Scientist: How does a nanobody grip a site that combines strand backbone, nonpolar side chains and charges beside a helix? The target is small ribosomal subunit protein uS11 from Anaplasma phagocytophilum.

Target sequence: MAVVKKKRNVVVGRVHICATYNNVIVTIADQQGHVLVTTSAGACNFKGSKKSTPYAAQETVARAVKAVIERNGMKTVSVCISGPGAGREAAIRAVQACNLNVTSIKDVTKLPHNGCKLPKRRRV

Starting nanobody: QVQLQESGGGLVQAGGSLRLSCAASGRTFIIYVMGWFRQAPGKEREFVAAIRRYRNLSYDADSVKGRFAISRDNAKNTVYLQMNSLKPEDTAVYYCAASRDSTISLSAEDYDYWGQGTQVTVSS

Predicted structure:
Amino acid sequence: MAVVKKKRNVVVGRVHICATYNNVIVTIADQQGHVLVTTSAGACNFKGSKKSTPYAAQETVARAVKAVIERNGMKTVSVCISGPGAGREAAIRAVQACNLNVTSIKDVTKLPHNGCKLPKRRRV
Amino acid sequence: QVQLQESGGGLVQAGGSLRLSCAASGRTFIIYVMGWFRQAPGKEREFVAAIRRYRNLSYDADSVKGRFAISRDNAKNTVYLQMNSLKPEDTAVYYCAASRDSTISLSAEDYDYWGQGTQVTVSS
């Protein structure tokens, strides 16, 4: 008997990290934008000002990524990062440290409605 | 048209350091990302590091994290790759690349302009 993915197999996905002054929120979705996991520093039991620290960012990313690897078999991601919070760089490093292939990183801070979309076509 | 010119390659002993430079000329205002790829004999071209020109965002490959640092001087349209603690496996031709897309991509196919490359050789 093959023990396979617990849920729908999603090999390629998108990681969205919002690092505000007050919190870190990580959302992982498939390429169509369907959310698979949402986690925040608060959900990882960080409180108050600790929710926006580099350590909280690292833990929050690690938990979200571990979940989609185990549940969906995710292997490859593009990354969108927004916000000025102290956990911003730690979140990027945390994604890199996870067992995922990162294809691109985009900073979407203060961008319009199109900010986190990963373009599939190259402009000429 | 944009032209990229690398410099700074050479022969160095393991543990040593080199700094690569890549100067962009021509219509440089259309370039949003600059970075470095490398290619060892018999291997595919591999992402090393890239940096946004107009935002505080850079990204390093896991294989060089902590040893290499990318930086920029926008007044000179130049990016630098500081390479420390060099290992024989860092031996490769290093190519400067530039993209009109604001996303840092780890795929060589997403870069619009390329330099001719500069050889870096790290001896045991």
């Amino acid at each position: 008997m093959a023990v396979v993915k617990k849920k729908r197999n999603v090999v390629v996905g998108r990681v969205h990290i919002c690092a505000t002054y007050n919190n870190v929120i990580v959302t992982i979705a498939d390429q169509q934008g369907h959310v698979l996991v949402t986690t925040s520093a608060g959900a990882c039991n960080f409180k108050g000002s600790k929710k926006s620290t580099p350590y909280a960012a690292q833990e929050t990313v690690a938990r979200a990524v571990k979940a989609v690897i185990e549940r969906n078999g995710m292997k490859t991601v593009s990354v969108c990062i927004s916000g000025p919070g102290a956990g911003r760089e730690a979140a990027i490093r945390a994604v890199q440290a996870c067992n995922l292939n990162v294809t691109s990183i985009k900073d979407v801070t203060k961008l319009p409605h199109n900010g986190c979309k990963l373009p599939k076509r190259r402009r000429v | 048209q944009v032209q990229l010119q690398e410099s700074g390659g050479g022969l160095v002993q393991a543990g040593g350091s080199l700094r690569l430079s890549c100067a962009a000329s021509g219509r440089t205002f259309i370039i949003y990302v600059m970075g470095w790829f490398r290619q060892a004999p018999g291997k595919e071209r591999e992402f090393v590091a890239a940096i946004r020109r107009y935002r505080n965002l850079s990204y390093d490959a896991d294989s060089v994290k902590g040893r290499f640092a990318i930086s920029r001087d926008n007044a000179k349209n130049t990016v630098y790759l500081q390479m420390n603690s060099l290992k024989p496996e860092d031996t490769a031709v290093y190519y400067c690349a530039a993209s009109r897309d604001s996303t840092i991509s780890l795929s060589a196919e997403d870069y619009d302009y390329w330099g001719q490359g500069t050889q870096v050789t790290v001896s045991s």

Colleague: All structures and outcomes here are computed predictions, untested by experiment. Numbering runs sequentially along each chain, without an antibody scheme.

In the binder's CDR2 loop, R55 forms a salt bridge with target D107 and a hydrogen bond to the backbone of target T109. Binder L57 lies against target I105 and D107, and binder Y59 against target I92, Q96, V102 and I105. In CDR3, I104 and L106 make backbone-to-backbone hydrogen bonds with target I105 and T103, respectively, while binder T103 touches target K106. Framework D60 and K65 hydrogen-bond to target Q96.

Scientist: What do the binder replacements L57->Y and L106->Y do?

Colleague: They make binding less likely, by the model. Both leucines sit against the target, whereas the tyrosine design has no reliable placement. The larger rings may fit poorly at either position.

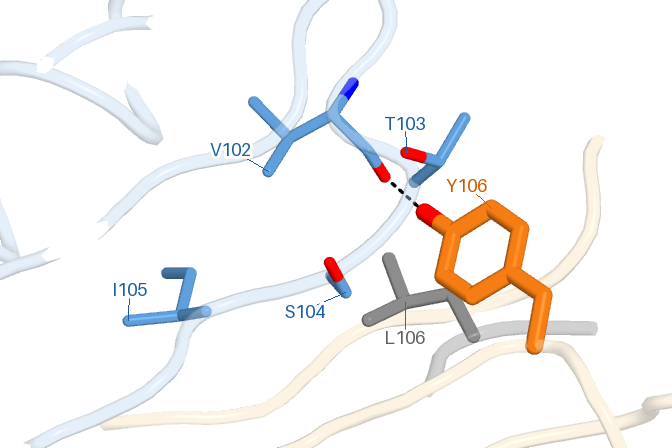
L106->Y, with the old side chain gray, the new one orange, and target V102, T103, S104 and I105 blue. The close-ups each come from a single predicted structure, whose polar contacts are dashed; a bond that most other predictions lack is treated as absent in the text.

Scientist: And N56->D with S99->R?

Colleague: The model rates this design less likely to bind than the start. N56 in CDR2 only grazes target R88, and S99 in CDR3 has no lasting contact. The new binding geometry is uncertain, so the contacts explain little.

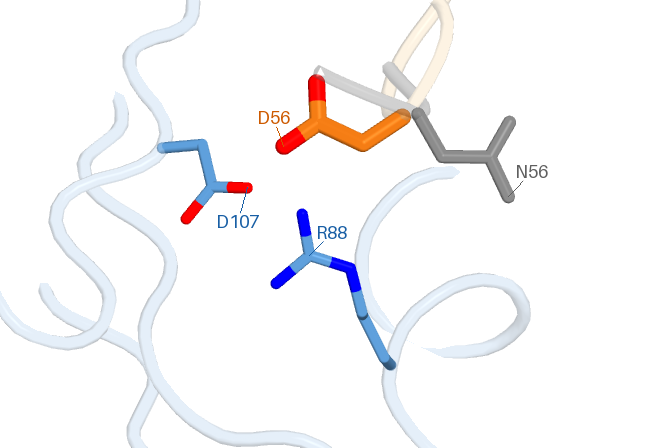
N56->D overlaid on the earlier pose, with target R88 and D107.

Scientist: What about L57->P and D101->M?

Colleague: Binding is again predicted to be less likely, with no dependable pose. D101 in CDR3 has no stable contact to lose, but L57 rests on target I105 and D107. Proline may remove that packing or bend CDR2.

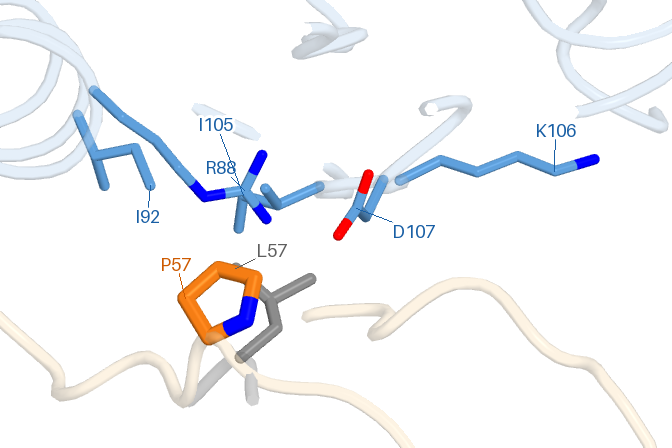
L57->P overlaid on the earlier pose, near target I105, K106 and D107.

Scientist: How do Y54->R and S107->R fare?

Colleague: This design is more likely to bind, by the model, and replaces the start as the parent sequence, the basis for comparison. Binder S107 in CDR3 brushes target T103, but neither new arginine holds a target contact, nor does the old Y54 in CDR2. The contacts leave the gain unexplained.

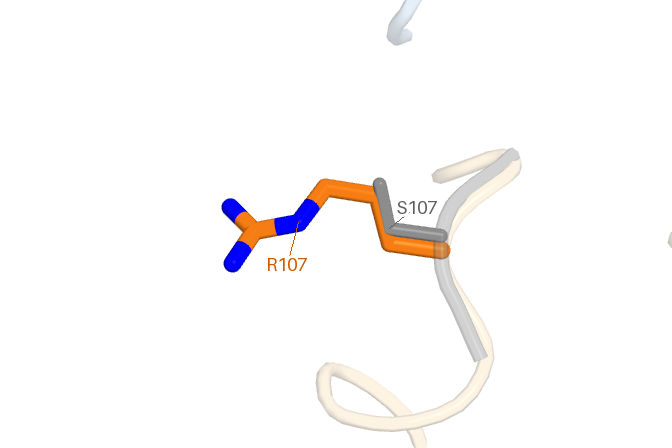
S107->R, with no target residue close enough to draw.

Scientist: What follows from F29->S and D101->T?

Colleague: Predicted binding becomes far more likely, and both join the parent sequence. Neither position 29 in CDR1 nor 101 in CDR3 steadily touches the target, before or after. An effect on loop shape or charge is possible, but neither replacement can be credited alone.

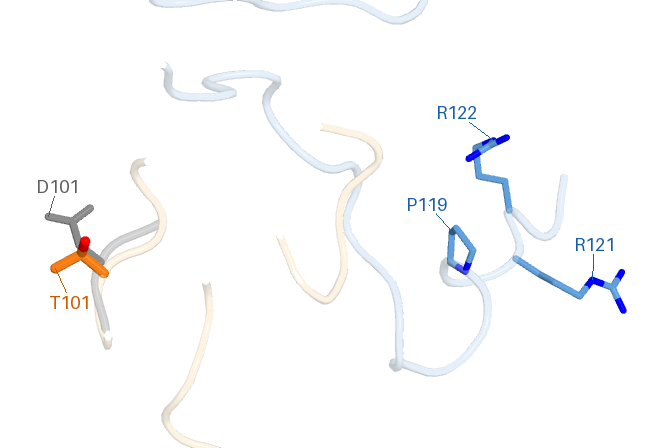
D101->T, with target P119, R121 and R122.

Scientist: And R52->S with I104->L?

Colleague: The model finds the design more likely to bind, so both carry forward. Position 52 in CDR2 has no steady contact either way, and L104 keeps the backbone bond to target I105. Binder R55 regains its packing on target D107 and its bond to target T109, which the preceding parent sequence lacks. The benefit may therefore be indirect.

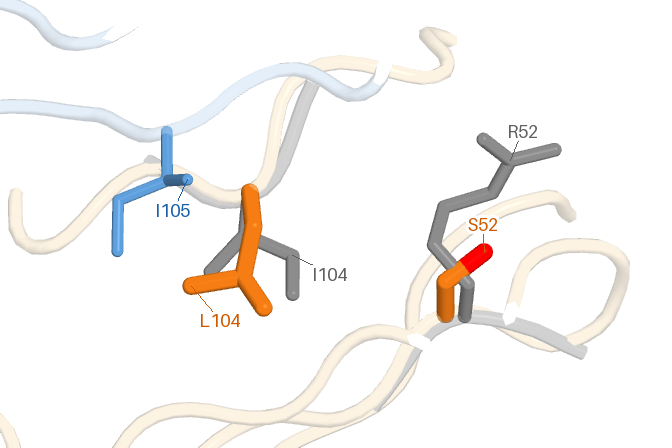
I104->L and R52->S, with target I105.

Scientist: What happens with N56->F and L104->I?

Colleague: The design is less likely to bind than the parent sequence, by the model. N56 now has a backbone hydrogen bond with target R88, which phenylalanine merely grazes. I104 keeps the bond to target I105, while the bond to target T109 passes from binder R55 to R54, suggesting a shifted CDR2.

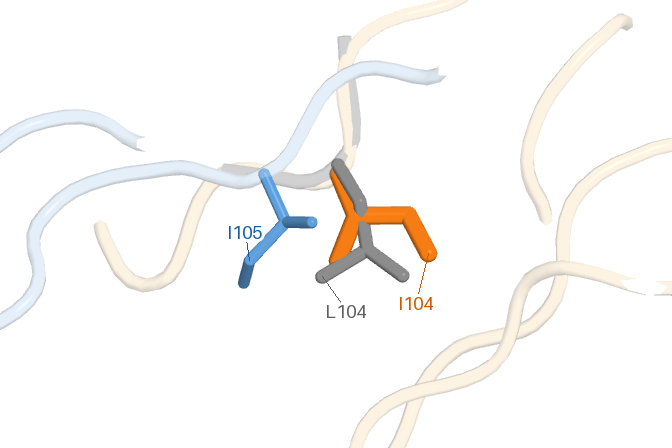
L104->I beside target I105.

Scientist: How about R55->W and N56->S?

Colleague: These make binding far less likely in the prediction. Tryptophan still touches target D107, but lacks the salt bridge and the bond to target T109. Serine trades the bond with target R88 for a faint touch on E89. Packing apparently cannot substitute for these polar links.

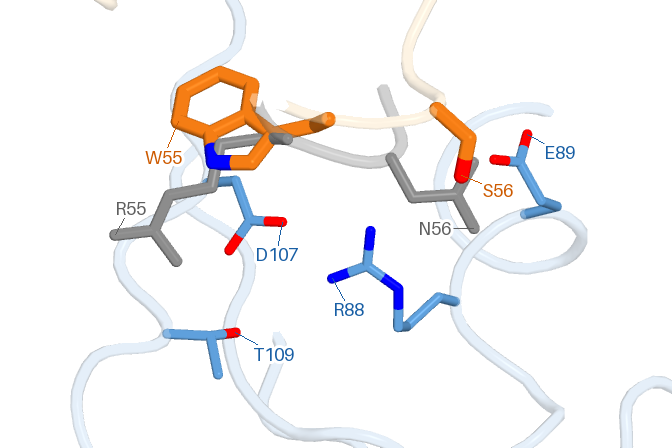
R55->W and N56->S, with target R88, E89, D107 and T109.

Scientist: Suppose the replacements are N56->R and L104->P?

Colleague: By the model, binding is much less likely, and no clear pose emerges. The original residues hydrogen-bond with target R88 and I105. Arginine could repel target R88, while proline lacks an amide hydrogen and may disrupt backbone pairing.

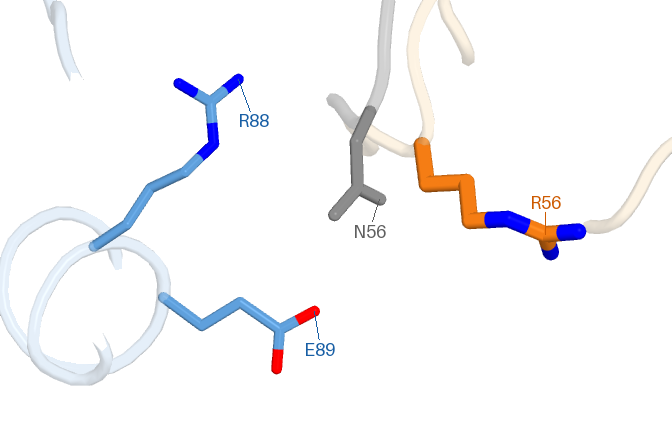
N56->R overlaid on the earlier pose, with target R88 and E89.

Scientist: What of N56->Q with L106->Y?

Colleague: That design is far less likely to bind, according to the model, which cannot place it reliably. In the parent sequence, N56 bonds with target R88, and L106 nestles against target V102 and T103. Glutamine's extra length or tyrosine's bulk could disturb that fit.

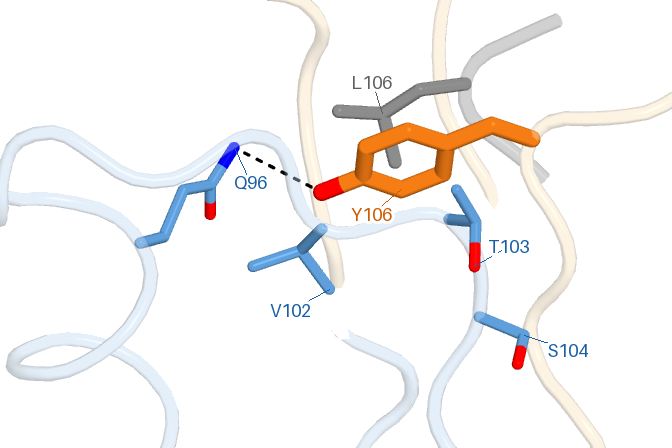
L106->Y, with target Q96, V102, T103 and S104.

Scientist: And R55->P with binder T103->R?

Colleague: The predicted chance of binding falls sharply, leaving no trustworthy pose. Proline cannot reproduce arginine's salt bridge to target D107. Binder T103 lightly touches target S104, I105 and K106, so an arginine there might meet repulsion from the lysine.

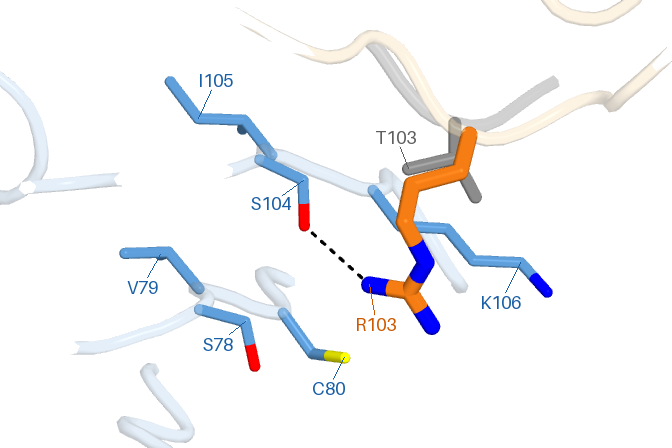
Binder T103->R, with target residues including S104, I105 and K106.

Scientist: What do Y59->F and L104->R give?

Colleague: A design much less likely to bind, by the model, and with an unresolved placement. Phenylalanine removes the hydroxyl from the ring lying on target I92, Q96, V102 and I105. Arginine adds charge where L104 pairs with nonpolar target I105. Either could be responsible.

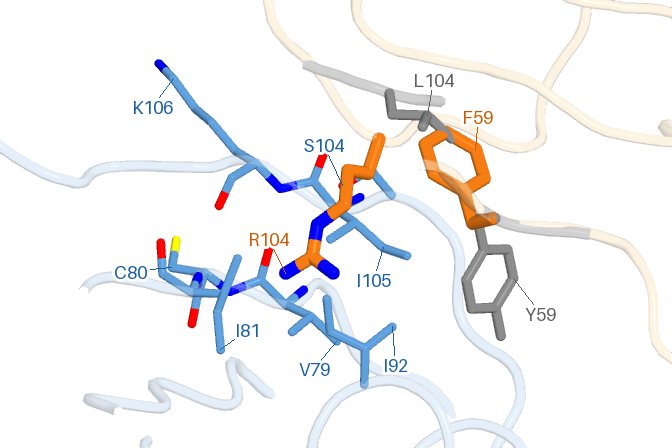
L104->R and Y59->F overlaid on the earlier pose, near target I92, S104 and I105.

Scientist: How does R55->L with Y59->A compare?

Colleague: The model makes it far less likely to bind. Leucine touches target D107 without arginine's salt bridge or its bond to target T109. Alanine scarcely reaches target Q96 and I105, and binder D60 loses its backbone bond to that glutamine. Both polar and packing losses probably contribute.

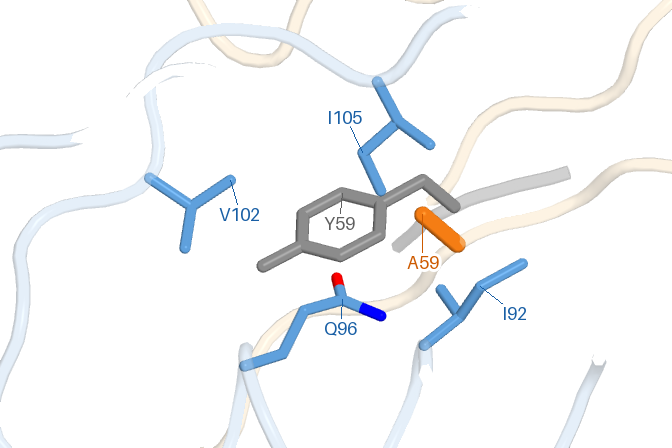
Y59->A, with target I92, Q96, V102 and I105.

Scientist: And Y59->K with L106->F?

Colleague: Binding comes out far less likely in the model. Lysine hydrogen-bonds to target Q96 but gives up tyrosine's contacts with target I92 and V102, and binder D60 loses its bond. F106 keeps its backbone pairing and additionally reaches target Q96 and I105. That broader contact may be too little compensation, or may itself crowd the site.

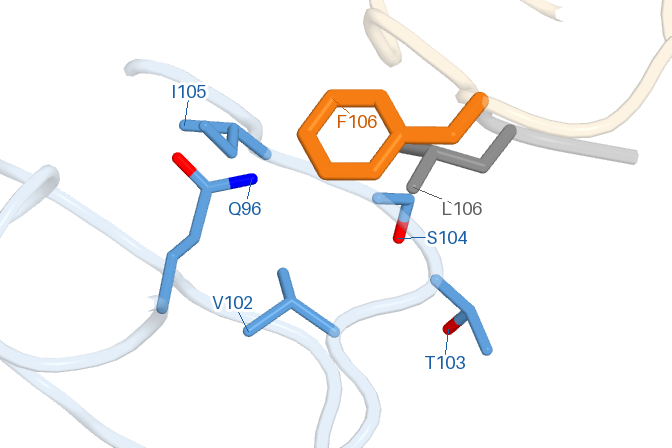
L106->F, with target Q96 and V102 through I105.

Scientist: What about N56->G and binder T103->I?

Colleague: Together they leave the design much less likely to bind, by the model. Isoleucine settles against target K106, and binder L104 and R55 gain packing on target I105 and T109, respectively. However, glycine loses the bond with target R88, and R55 loses its bond to target T109. Those hydrogen bonds may matter more than the added packing.

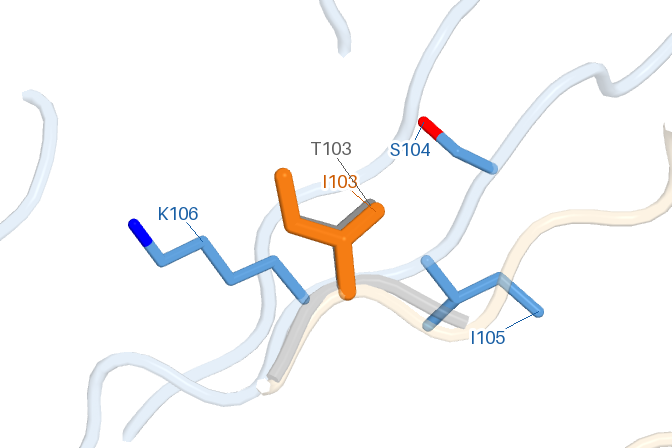
Binder T103->I, with target S104, I105 and K106.

Scientist: Where do L57->P and Y59->F lead?

Colleague: To a far lower predicted likelihood of binding, without a convincing pose. In the parent sequence, L57 covers target I105 and K106, and Y59 shares that isoleucine. Proline may distort this stretch of CDR2, though the missing hydroxyl could also matter.

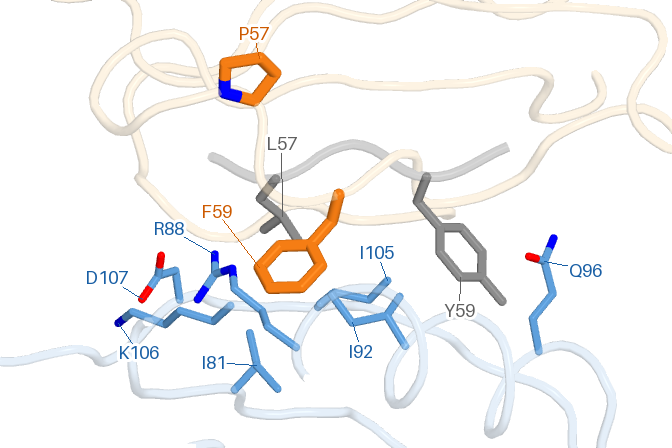
Y59->F and L57->P overlaid on the earlier pose, near target I92, Q96, I105 and K106.

Scientist: And R55->L with L104->K?

Colleague: The model judges this far less likely to bind and finds no secure arrangement. Leucine cannot replace arginine's charge pairing with target D107, and lysine may be poorly accommodated where L104 bonds to target I105.

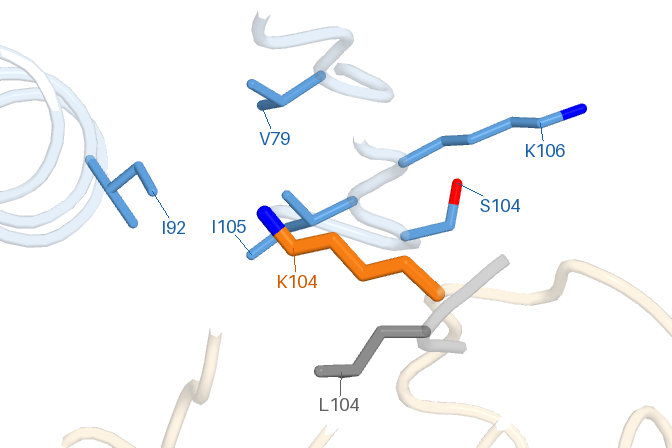
L104->K overlaid on the earlier pose, near target S104, I105 and K106.

Scientist: Which design comes out best overall?

Colleague: The one carrying F29->S, R52->S, Y54->R, D101->T, I104->L and S107->R. By the model, it is far more likely to bind than the start, and its interface is confidently predicted.

Final sequence: QVQLQESGGGLVQAGGSLRLSCAASGRTSIIYVMGWFRQAPGKEREFVAAISRRRNLSYDADSVKGRFAISRDNAKNTVYLQMNSLKPEDTAVYYCAASRTSTLSLRAEDYDYWGQGTQVTVSS

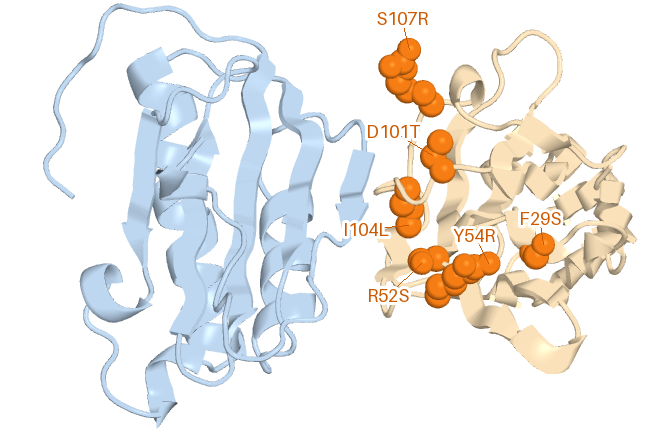
The final complex, with the target pale blue, the binder pale orange and side chains that differ from the start as orange spheres.

Scientist: So what does this target want from a binder?

Colleague: The predictions favor polar links around a nonpolar patch. In CDR2, that means arginine at 55 for target D107 and T109, asparagine at 56 for the backbone bond with target R88, leucine at 57 against target I105 and K106, and tyrosine at 59 across target I92, Q96, V102 and I105. Framework D60 and D62 add hydrogen bonds to target Q96. In CDR3, they favor aliphatic residues at 104 and 106, both leucine in the best design, with backbones paired to target I105 and T103.

They disfavor proline at binder 55, 57 or 104, charge at 104, aromatic bulk at 106, and replacing R55, N56 or Y59. Because the replacements come in pairs, each of these preferences is an inference. The predicted gains come from keeping the main contacts while changing mostly residues that have little direct contact with the target.